# Designing a minibinder against a nucleotidyltransferase domain

The target is a nucleotidyltransferase domain-containing protein. Its binding site spans a helical surface, adjoining strands and nearby loops. Every structure and binding change described here is a computational prediction, not an experimental observation.

Target sequence: MEIMEIMNVRIRYFDKRLVEESLRRYLKEIEEKHPEVKRVLLFGSFVRDECVPGSDIDLLLILSASEETFMERIPRFLPSRFPVGMDVFPYTEEELEKMKEEGNFFIRRALEEGVEVFRR

Starting minibinder, 93 residues: MTFEEFFKELAKLLKRFKSKEIARRFAKAVRDFYDELGHDADPEDVEEYAEQLFEEFFREVSASGDGDAARKLERAFRTRFKLFRNYFRSASQ

Co-folded model of the target and the binder:
């Protein structure tokens, strides 16, 4: 194996600063283009400081309303370019309340550990 | 959430990318698969089939569409499928 494996095999170091800057730009786009988005919470490995190369950023997007299904919303909120993978979870306030009443473990964990990175 | 509900959402998503024929064939494949397996299907077999089916239809969408749109479609499927898989496996245990 050549020392130049670094040239041909990119060792992906997690660059927190680049991700944070890219997130800031993304949130500005959310504010300007998506008035239905009221809050955005960052959760998952980035909040737990458990990031490794290949980790995705997890965002809970809290919408006032939507006429789309959950799966249909996702493509609209994904950026075309971001330094790591991004998972978005775009739920309406009404959907989140119902999920909390039903004891949904995923939503409760996301709300408990989530750090609010945007609020309108 | 049921396996059928998950695939109905996927079919709707495929139609938004102007893939009506693909969505129709997908919906038929899901219906046939569900009718064959019934209620006691092994969760791992269901998950494997769903992933294979999506990959087949994803390739068709990618070949005829915008690469950026195709990537976003795949991410939407992966996100929804991950949530479905966690629910399905929990219910089966």

The binder meets the site with helices 1 and 4. Each trial makes its changes, always in the binder, on the running best, which at first is the starting design.

## The helical surface around target M71

Trial 1 changes F to M at position 6, K to R at position 12 and K to V at position 72. In helix 1, F6 rests on target M71, while K12 grazes target T69 and E72. In helix 4, K72 lies against target P75 and L78 and hydrogen-bonds to the L78 backbone.

From what the model says, these changes likely diminish binding, and the running best stands. The variant cannot be placed reliably. One possible cost is that valine has neither lysine's reach nor its hydrogen-bonding tip.

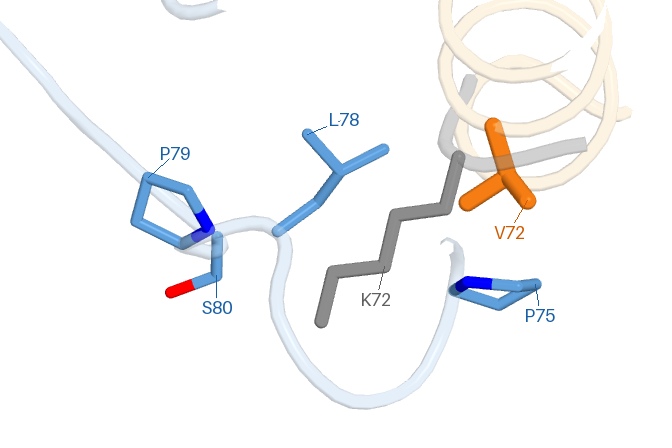
K to V at position 72 near target P75, L78 and S80, with the old side chain gray, the new one orange and target residues blue. Only one of the repeated predictions is pictured each time, with dashes for its possible hydrogen bonds; the discussion ignores those that don't recur across predictions.

Trial 2 changes L to A at position 10, where leucine presses on target M71, and S to Q at position 90, which has no lasting target contact.

With this pair, we expect tighter binding, and the variant becomes the running best. A10 only brushes target M71, Q90 brushes target F105, and binder F77 now settles against M71. The smaller residue may let its neighbors fit around the methionine, though either change could be responsible.

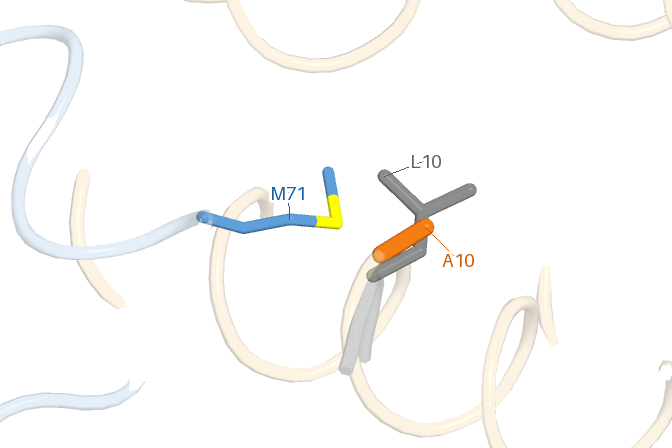
L to A at position 10 beside target M71.

Trial 3 changes E to Y at position 9, A to W at position 76 and R to W at position 80. E9 touches target T69 and M71 and hydrogen-bonds to the M71 backbone. In helix 4, A76 sits against target I74 and P75, and R80 against target F70 and M71.

This variant is predicted to perform far worse than the running best and is dropped. No dependable complex emerges. Three aromatic rings probably overcrowd this surface, especially where only an alanine stood.

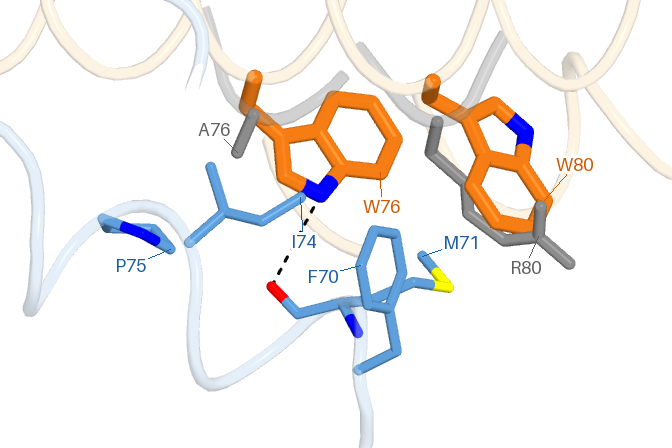
Tryptophans at positions 76 and 80 near target F70, M71, I74 and P75.

## The loop at target S80 and the acids D56 and D87

Trial 4 changes F to S at position 6, R to K at position 71 and R to Y at position 75. F6 covers target M71. In helix 4, R71 hydrogen-bonds to the backbone of target P79 and S80, while R75 forms salt bridges with target D56 and D87 and leans on L78.

The predicted effect on binding is strongly detrimental, so nothing is kept. The binder's position becomes uncertain. Serine offers little nonpolar surface and tyrosine no positive charge, and either loss could matter.

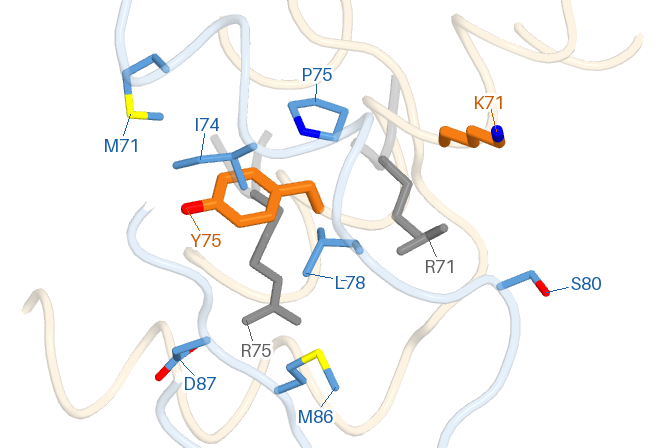
R to Y at position 75 and R to K at position 71, with target L78, S80 and D87.

Trial 5 changes K to L at position 18, F to I at position 77 and K to R at position 82. K18, in helix 1, makes no regular target contact. In helix 4, F77 rests on target M71 and K82 pairs with target D87.

The model indicates that these changes likely enhance binding greatly, and all three carry forward. L18 remains off the interface, I77 barely reaches M71, and R82 keeps the salt bridge. Arginine's broad charged group may suit the aspartate, or the other changes may help the fold; the contacts alone do not explain so large a gain.

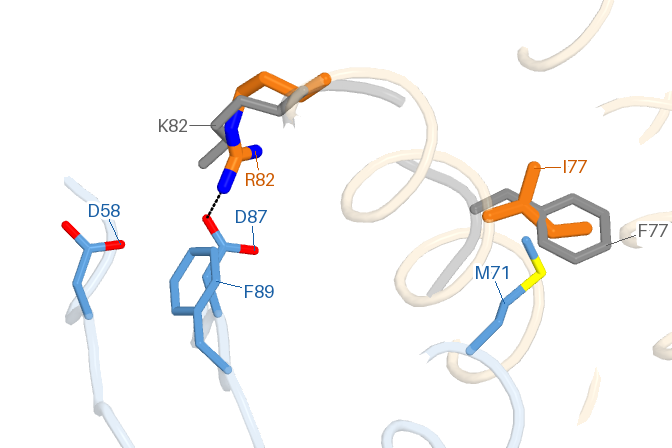
K to R at position 82 and F to I at position 77, with target D58, M71, D87 and F89.

Trial 6 changes K to W at position 72, R to M at position 82 and L to Y at position 83. K72 lies along target P75 and L78, hydrogen-bonding to the L78 backbone and to S80. R82 pairs with target D87, and L83 nestles among target F70, F89 and F106.

If we introduce these changes, we expect much looser binding, so the running best stays. The model finds no convincing arrangement. Likely costs include the lost charges and a larger, more polar residue in the aromatic pocket.

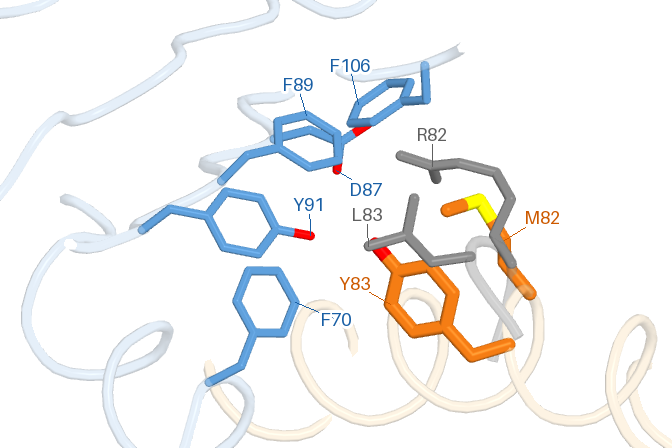
L to Y at position 83 and R to M at position 82, overlaid on the earlier pose near target F70, D87, F89 and F106.

Trial 7 changes A to P at position 10, which lightly touches target M71, and R to K at position 82, the partner of target D87.

The variant is predicted to fare far worse than the running best and is discarded. Yet P10 packs against M71, and K82 bridges target D58 and D87 while touching F89. Binder E9 and Q90 also gain hydrogen bonds, to target T69 and the G103 backbone.

Meanwhile, binder F6 leaves target M71, R16 loses target E68, and R80 leaves target F70. Proline lacks the backbone NH that a helix needs, so it may distort helix 1. New contacts need not make a better interface.

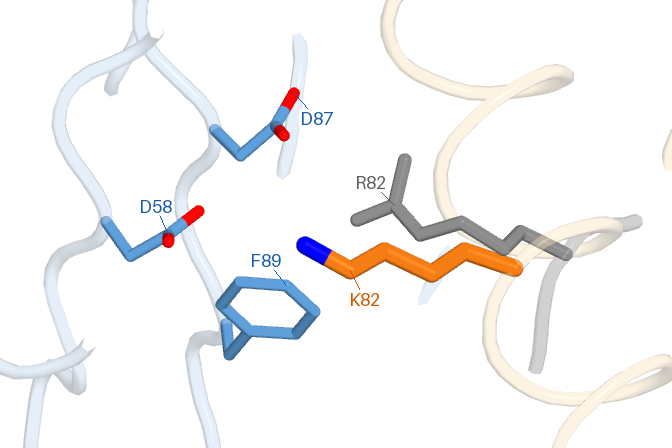
R to K at position 82 with target D58, D87 and F89.

## The acidic residues on both sides of the site

Trial 8 changes R to P at position 16 and R to L at position 75. From helix 1, R16 forms salt bridges with target E68 and E72. R75 does likewise with target D56 and D87, and touches L78.

The computed effect is highly unfavorable, and neither change is retained. No trustworthy pose results. Both acidic patches lose a positive partner, and proline may also disturb the helix.

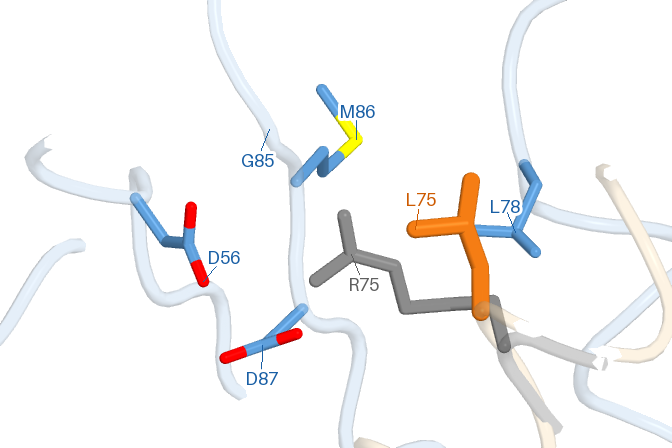
R to L at position 75 near target D56, L78 and D87.

Trial 9 changes E to D at position 9, L to F at position 13 and R to V at position 16, all in helix 1. E9 contacts target M71, L13 contacts M71 and E72, and R16 pairs with E68 and E72.

According to the model, these changes likely weaken binding sharply, leaving the running best in place. The docking is unresolved. Valine cannot pair with the glutamates, and the shorter aspartate and bulkier phenylalanine may fit poorly around M71.

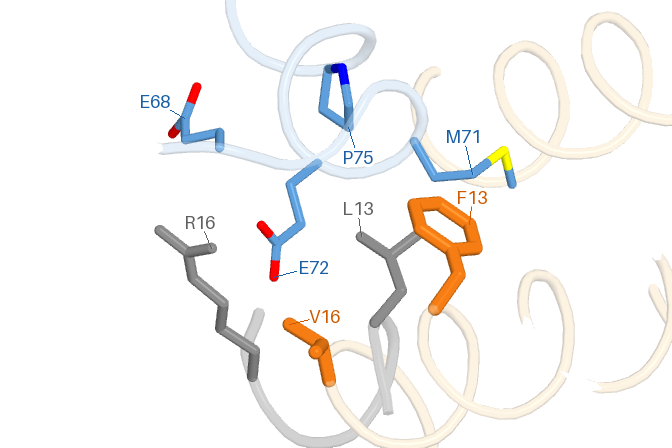
L to F at position 13 and R to V at position 16, with target E68, M71, E72 and P75.

## The aromatic pocket and the face of helix 4

Trial 10 changes F to H at position 6, R to H at position 71 and L to W at position 83. F6 lies on target M71, R71 holds the backbone of target P79 and S80, and L83 sits among target F70, F89 and F106.

Here we expect far looser binding, and the variant is set aside. Its placement is unreliable. Tryptophan may be too large for the pocket, while histidine is more polar than phenylalanine and shorter than arginine.

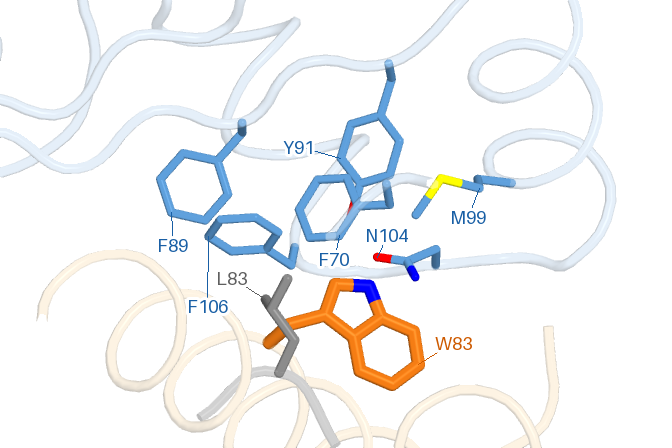
L to W at position 83 among target F70, F89, Y91 and F106.

Trial 11 changes R to Q at position 71, R to E at position 75 and L to I at position 83. The old residues engage, respectively, the target's P79 and S80 backbone, its D56, D87 and L78, and its aromatic pocket.

In the prediction, this variant falls far below the running best and goes no further. It has no well-defined pose. Glutamate facing the aspartates probably causes repulsion, so the result says little about isoleucine itself.

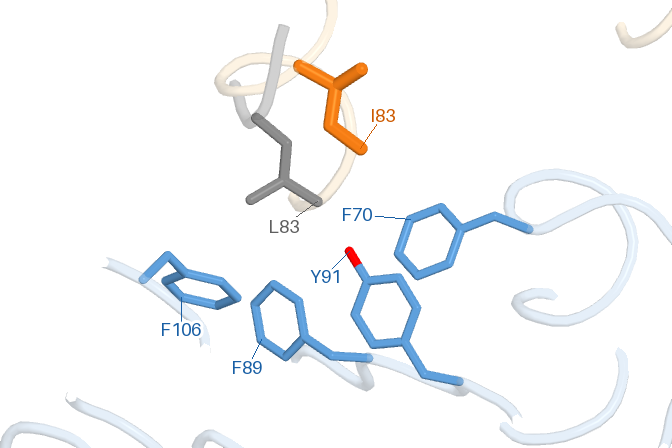
L to I at position 83, overlaid on the earlier pose with target F70, F89, Y91 and F106.

Trial 12 changes R to M at position 16, A to G at position 76 and L to F at position 83. R16 pairs with target E68 and E72, A76 meets target I74 and P75, and L83 occupies the aromatic pocket.

The modelled effect is severely detrimental, so the running best holds. The complex is left uncertain. Methionine removes a charge, glycine removes a packing methyl group and tends to loosen helices, and phenylalanine may not match the space leucine fills.

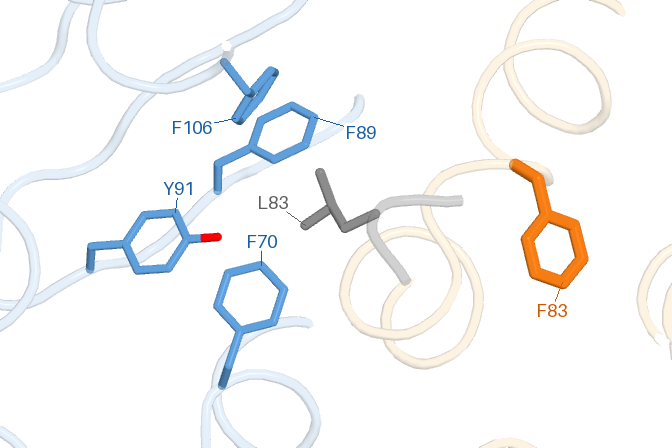
L to F at position 83, overlaid on the earlier pose beside target F70, F89, Y91 and F106.

Trial 13 changes D to S at position 68, R to H at position 75 and A to G at position 76. D68, in helix 4, touches and hydrogen-bonds to target S80. R75 engages target D56, D87 and L78, and A76 meets I74 and P75.

From what the model says, binding likely drops steeply, and the changes are not kept. No credible binding mode appears. Histidine, short and mostly uncharged, probably cannot replace arginine here, and the other changes trim neighboring contact surface.

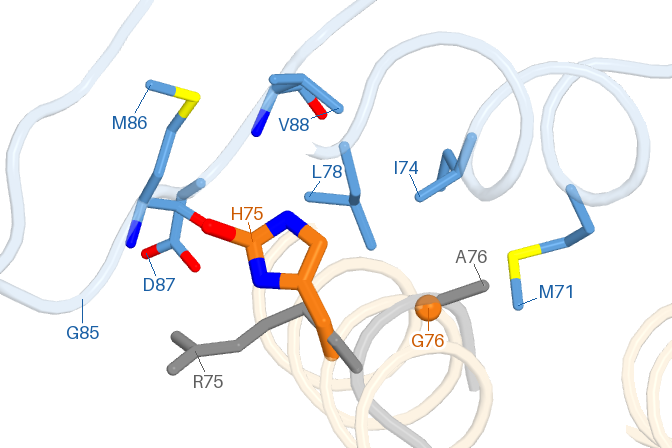
R to H at position 75 and A to G at position 76, with target I74, L78 and D87.

## The target's M71 to S80 stretch

Trial 14 changes E to R at position 9, which rests on target M71, and A to S at position 10, which skims the same residue.

With these changes we expect much weaker binding, and the running best is unchanged. The model cannot settle on a pose. Reversing a charge and adding a hydroxyl beside the methionine may both be unwelcome, but the earlier contacts offer no clear explanation.

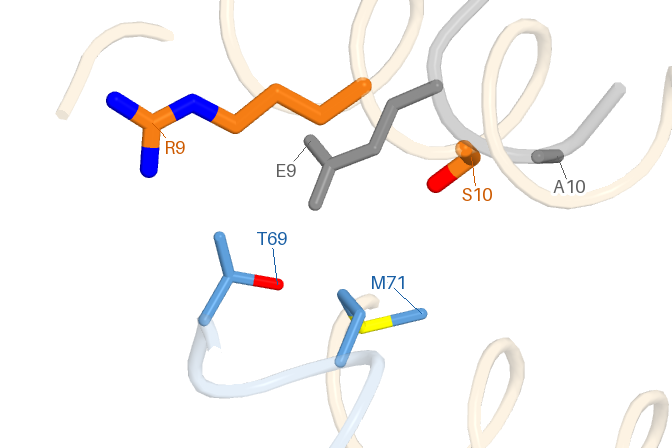
E to R at position 9 and A to S at position 10, near target T69 and M71.

Trial 15 changes L to I at position 13, which lies against target M71 and E72, and R to E at position 71, which hydrogen-bonds to the target's P79 and S80 backbone.

The variant is computed to perform far worse than the running best and is left behind. Its orientation is in doubt. Glutamate cannot donate hydrogen bonds as arginine does, and isoleucine's branching near the backbone may alter the packing.

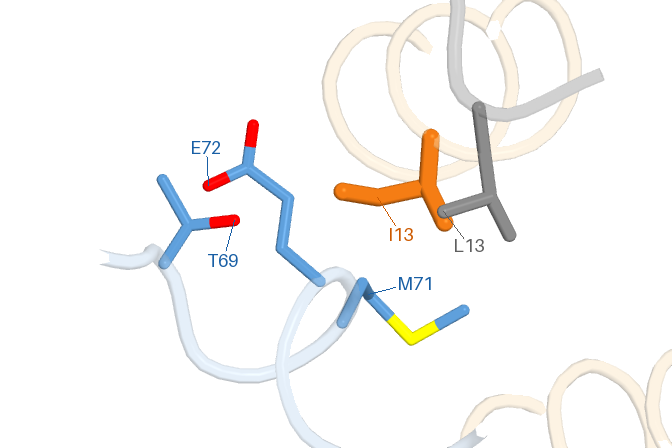
L to I at position 13 with target T69, M71 and E72.

Trial 16 changes E to N at position 9, which contacts target M71, and L to V at position 73, a helix 4 residue resting on target P75.

The predicted effect is strongly unfavorable, and neither change survives. No reliable interface forms in the model. Both replacements are shorter and less suited to a helix, which may weaken the fit.

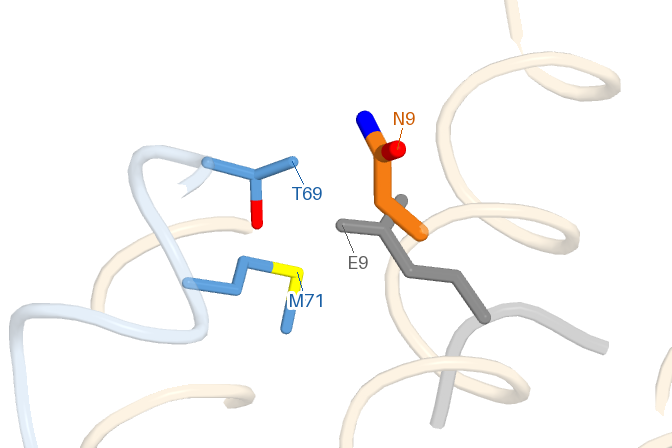
E to N at position 9 near target T69 and M71.

Trial 17 changes R to E at position 71, L to A at position 73 and R to I at position 75. R71 holds the target's P79 and S80 backbone, L73 touches target P75, and R75 engages target D56, D87 and L78.

The model suggests that these changes greatly diminish binding, so the running best remains. The binder has no assured placement. Losing both arginines probably undoes polar anchoring, while alanine offers P75 less surface.

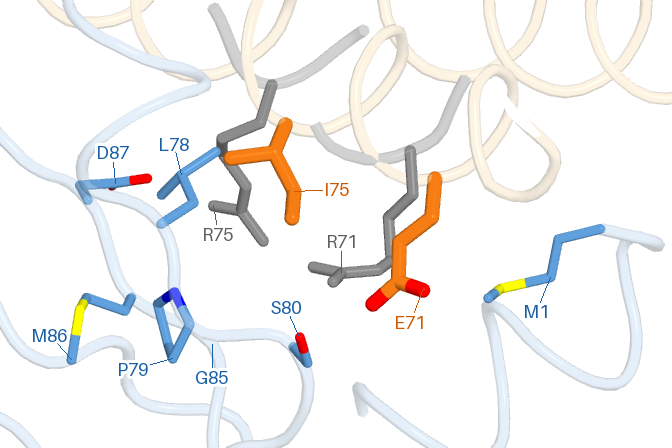
R to I at position 75 and R to E at position 71, with target L78, P79, S80 and D87.

Trial 18 changes R to K at position 16, F to Y at position 17 and A to G at position 41. R16 pairs with target E68 and E72, its helix 1 neighbor F17 grazes E72, and A41 lies in a loop without steady target contact.

If we introduce these changes, we expect tighter binding, and the variant becomes the running best. K16 preserves the salt bridges and packs against E72. Y17 hydrogen-bonds to the E72 backbone and rests on target E72 and P75, while G41 stays off the interface. Retaining the charge while adding a hydroxyl plausibly helps, although no change is tested alone.

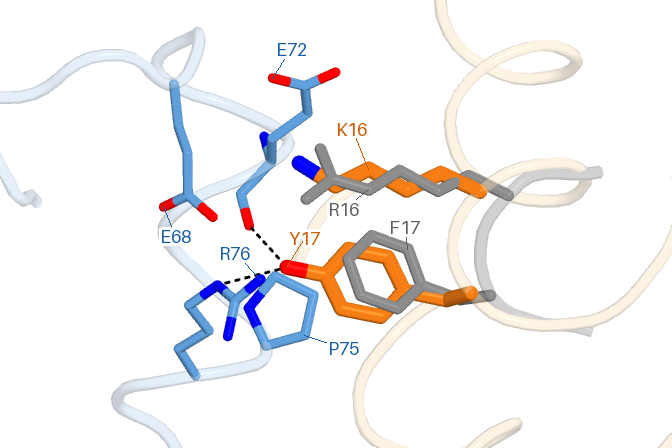
R to K at position 16 and F to Y at position 17, with target E68, E72, P75 and R76.

## The assembled interface

The trial 18 design is the overall best, combining the changes from trials 2, 5 and 18. It is predicted to bind far better than the start, with a confidently modelled interface.

Final sequence: MTFEEFFKEAAKLLKKYLSKEIARRFAKAVRDFYDELGHDGDPEDVEEYAEQLFEEFFREVSASGDGDAARKLERAIRTRFRLFRNYFRQASQ

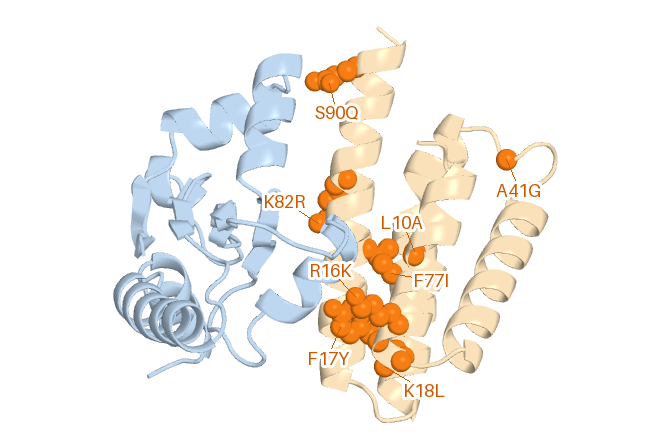
The whole final complex, with the target pale blue, the binder pale orange and side chains that differ from the start as orange spheres.

## What this target wants from a binder

Because every trial combines changes, preferences at single positions remain inferences.

On helix 1, the predictions favor F6, E9 and L13 around target M71, with a small alanine at position 10. They favor a positive side chain at position 16 facing target E68 and E72, and tyrosine at position 17 to reach the E72 backbone and P75.

On helix 4, they favor hydrogen bonding from D68, R71 and K72 to the target's L78 to S80 loop, and arginine at position 75 against target D56 and D87. L73, the compact A76, T79 and R80 cover the nonpolar surface of target F70, M71, I74 and P75, and leucine at position 83 fits among F70, F89 and F106. I77 and R82 arrive with the largest predicted gain, though neither is among the final model's main contacts.

The predictions disfavor combinations that remove or reverse the positive charges facing the target's acids, put aromatic bulk at positions 76, 80 or 83, or introduce proline or glycine into the contacting helices.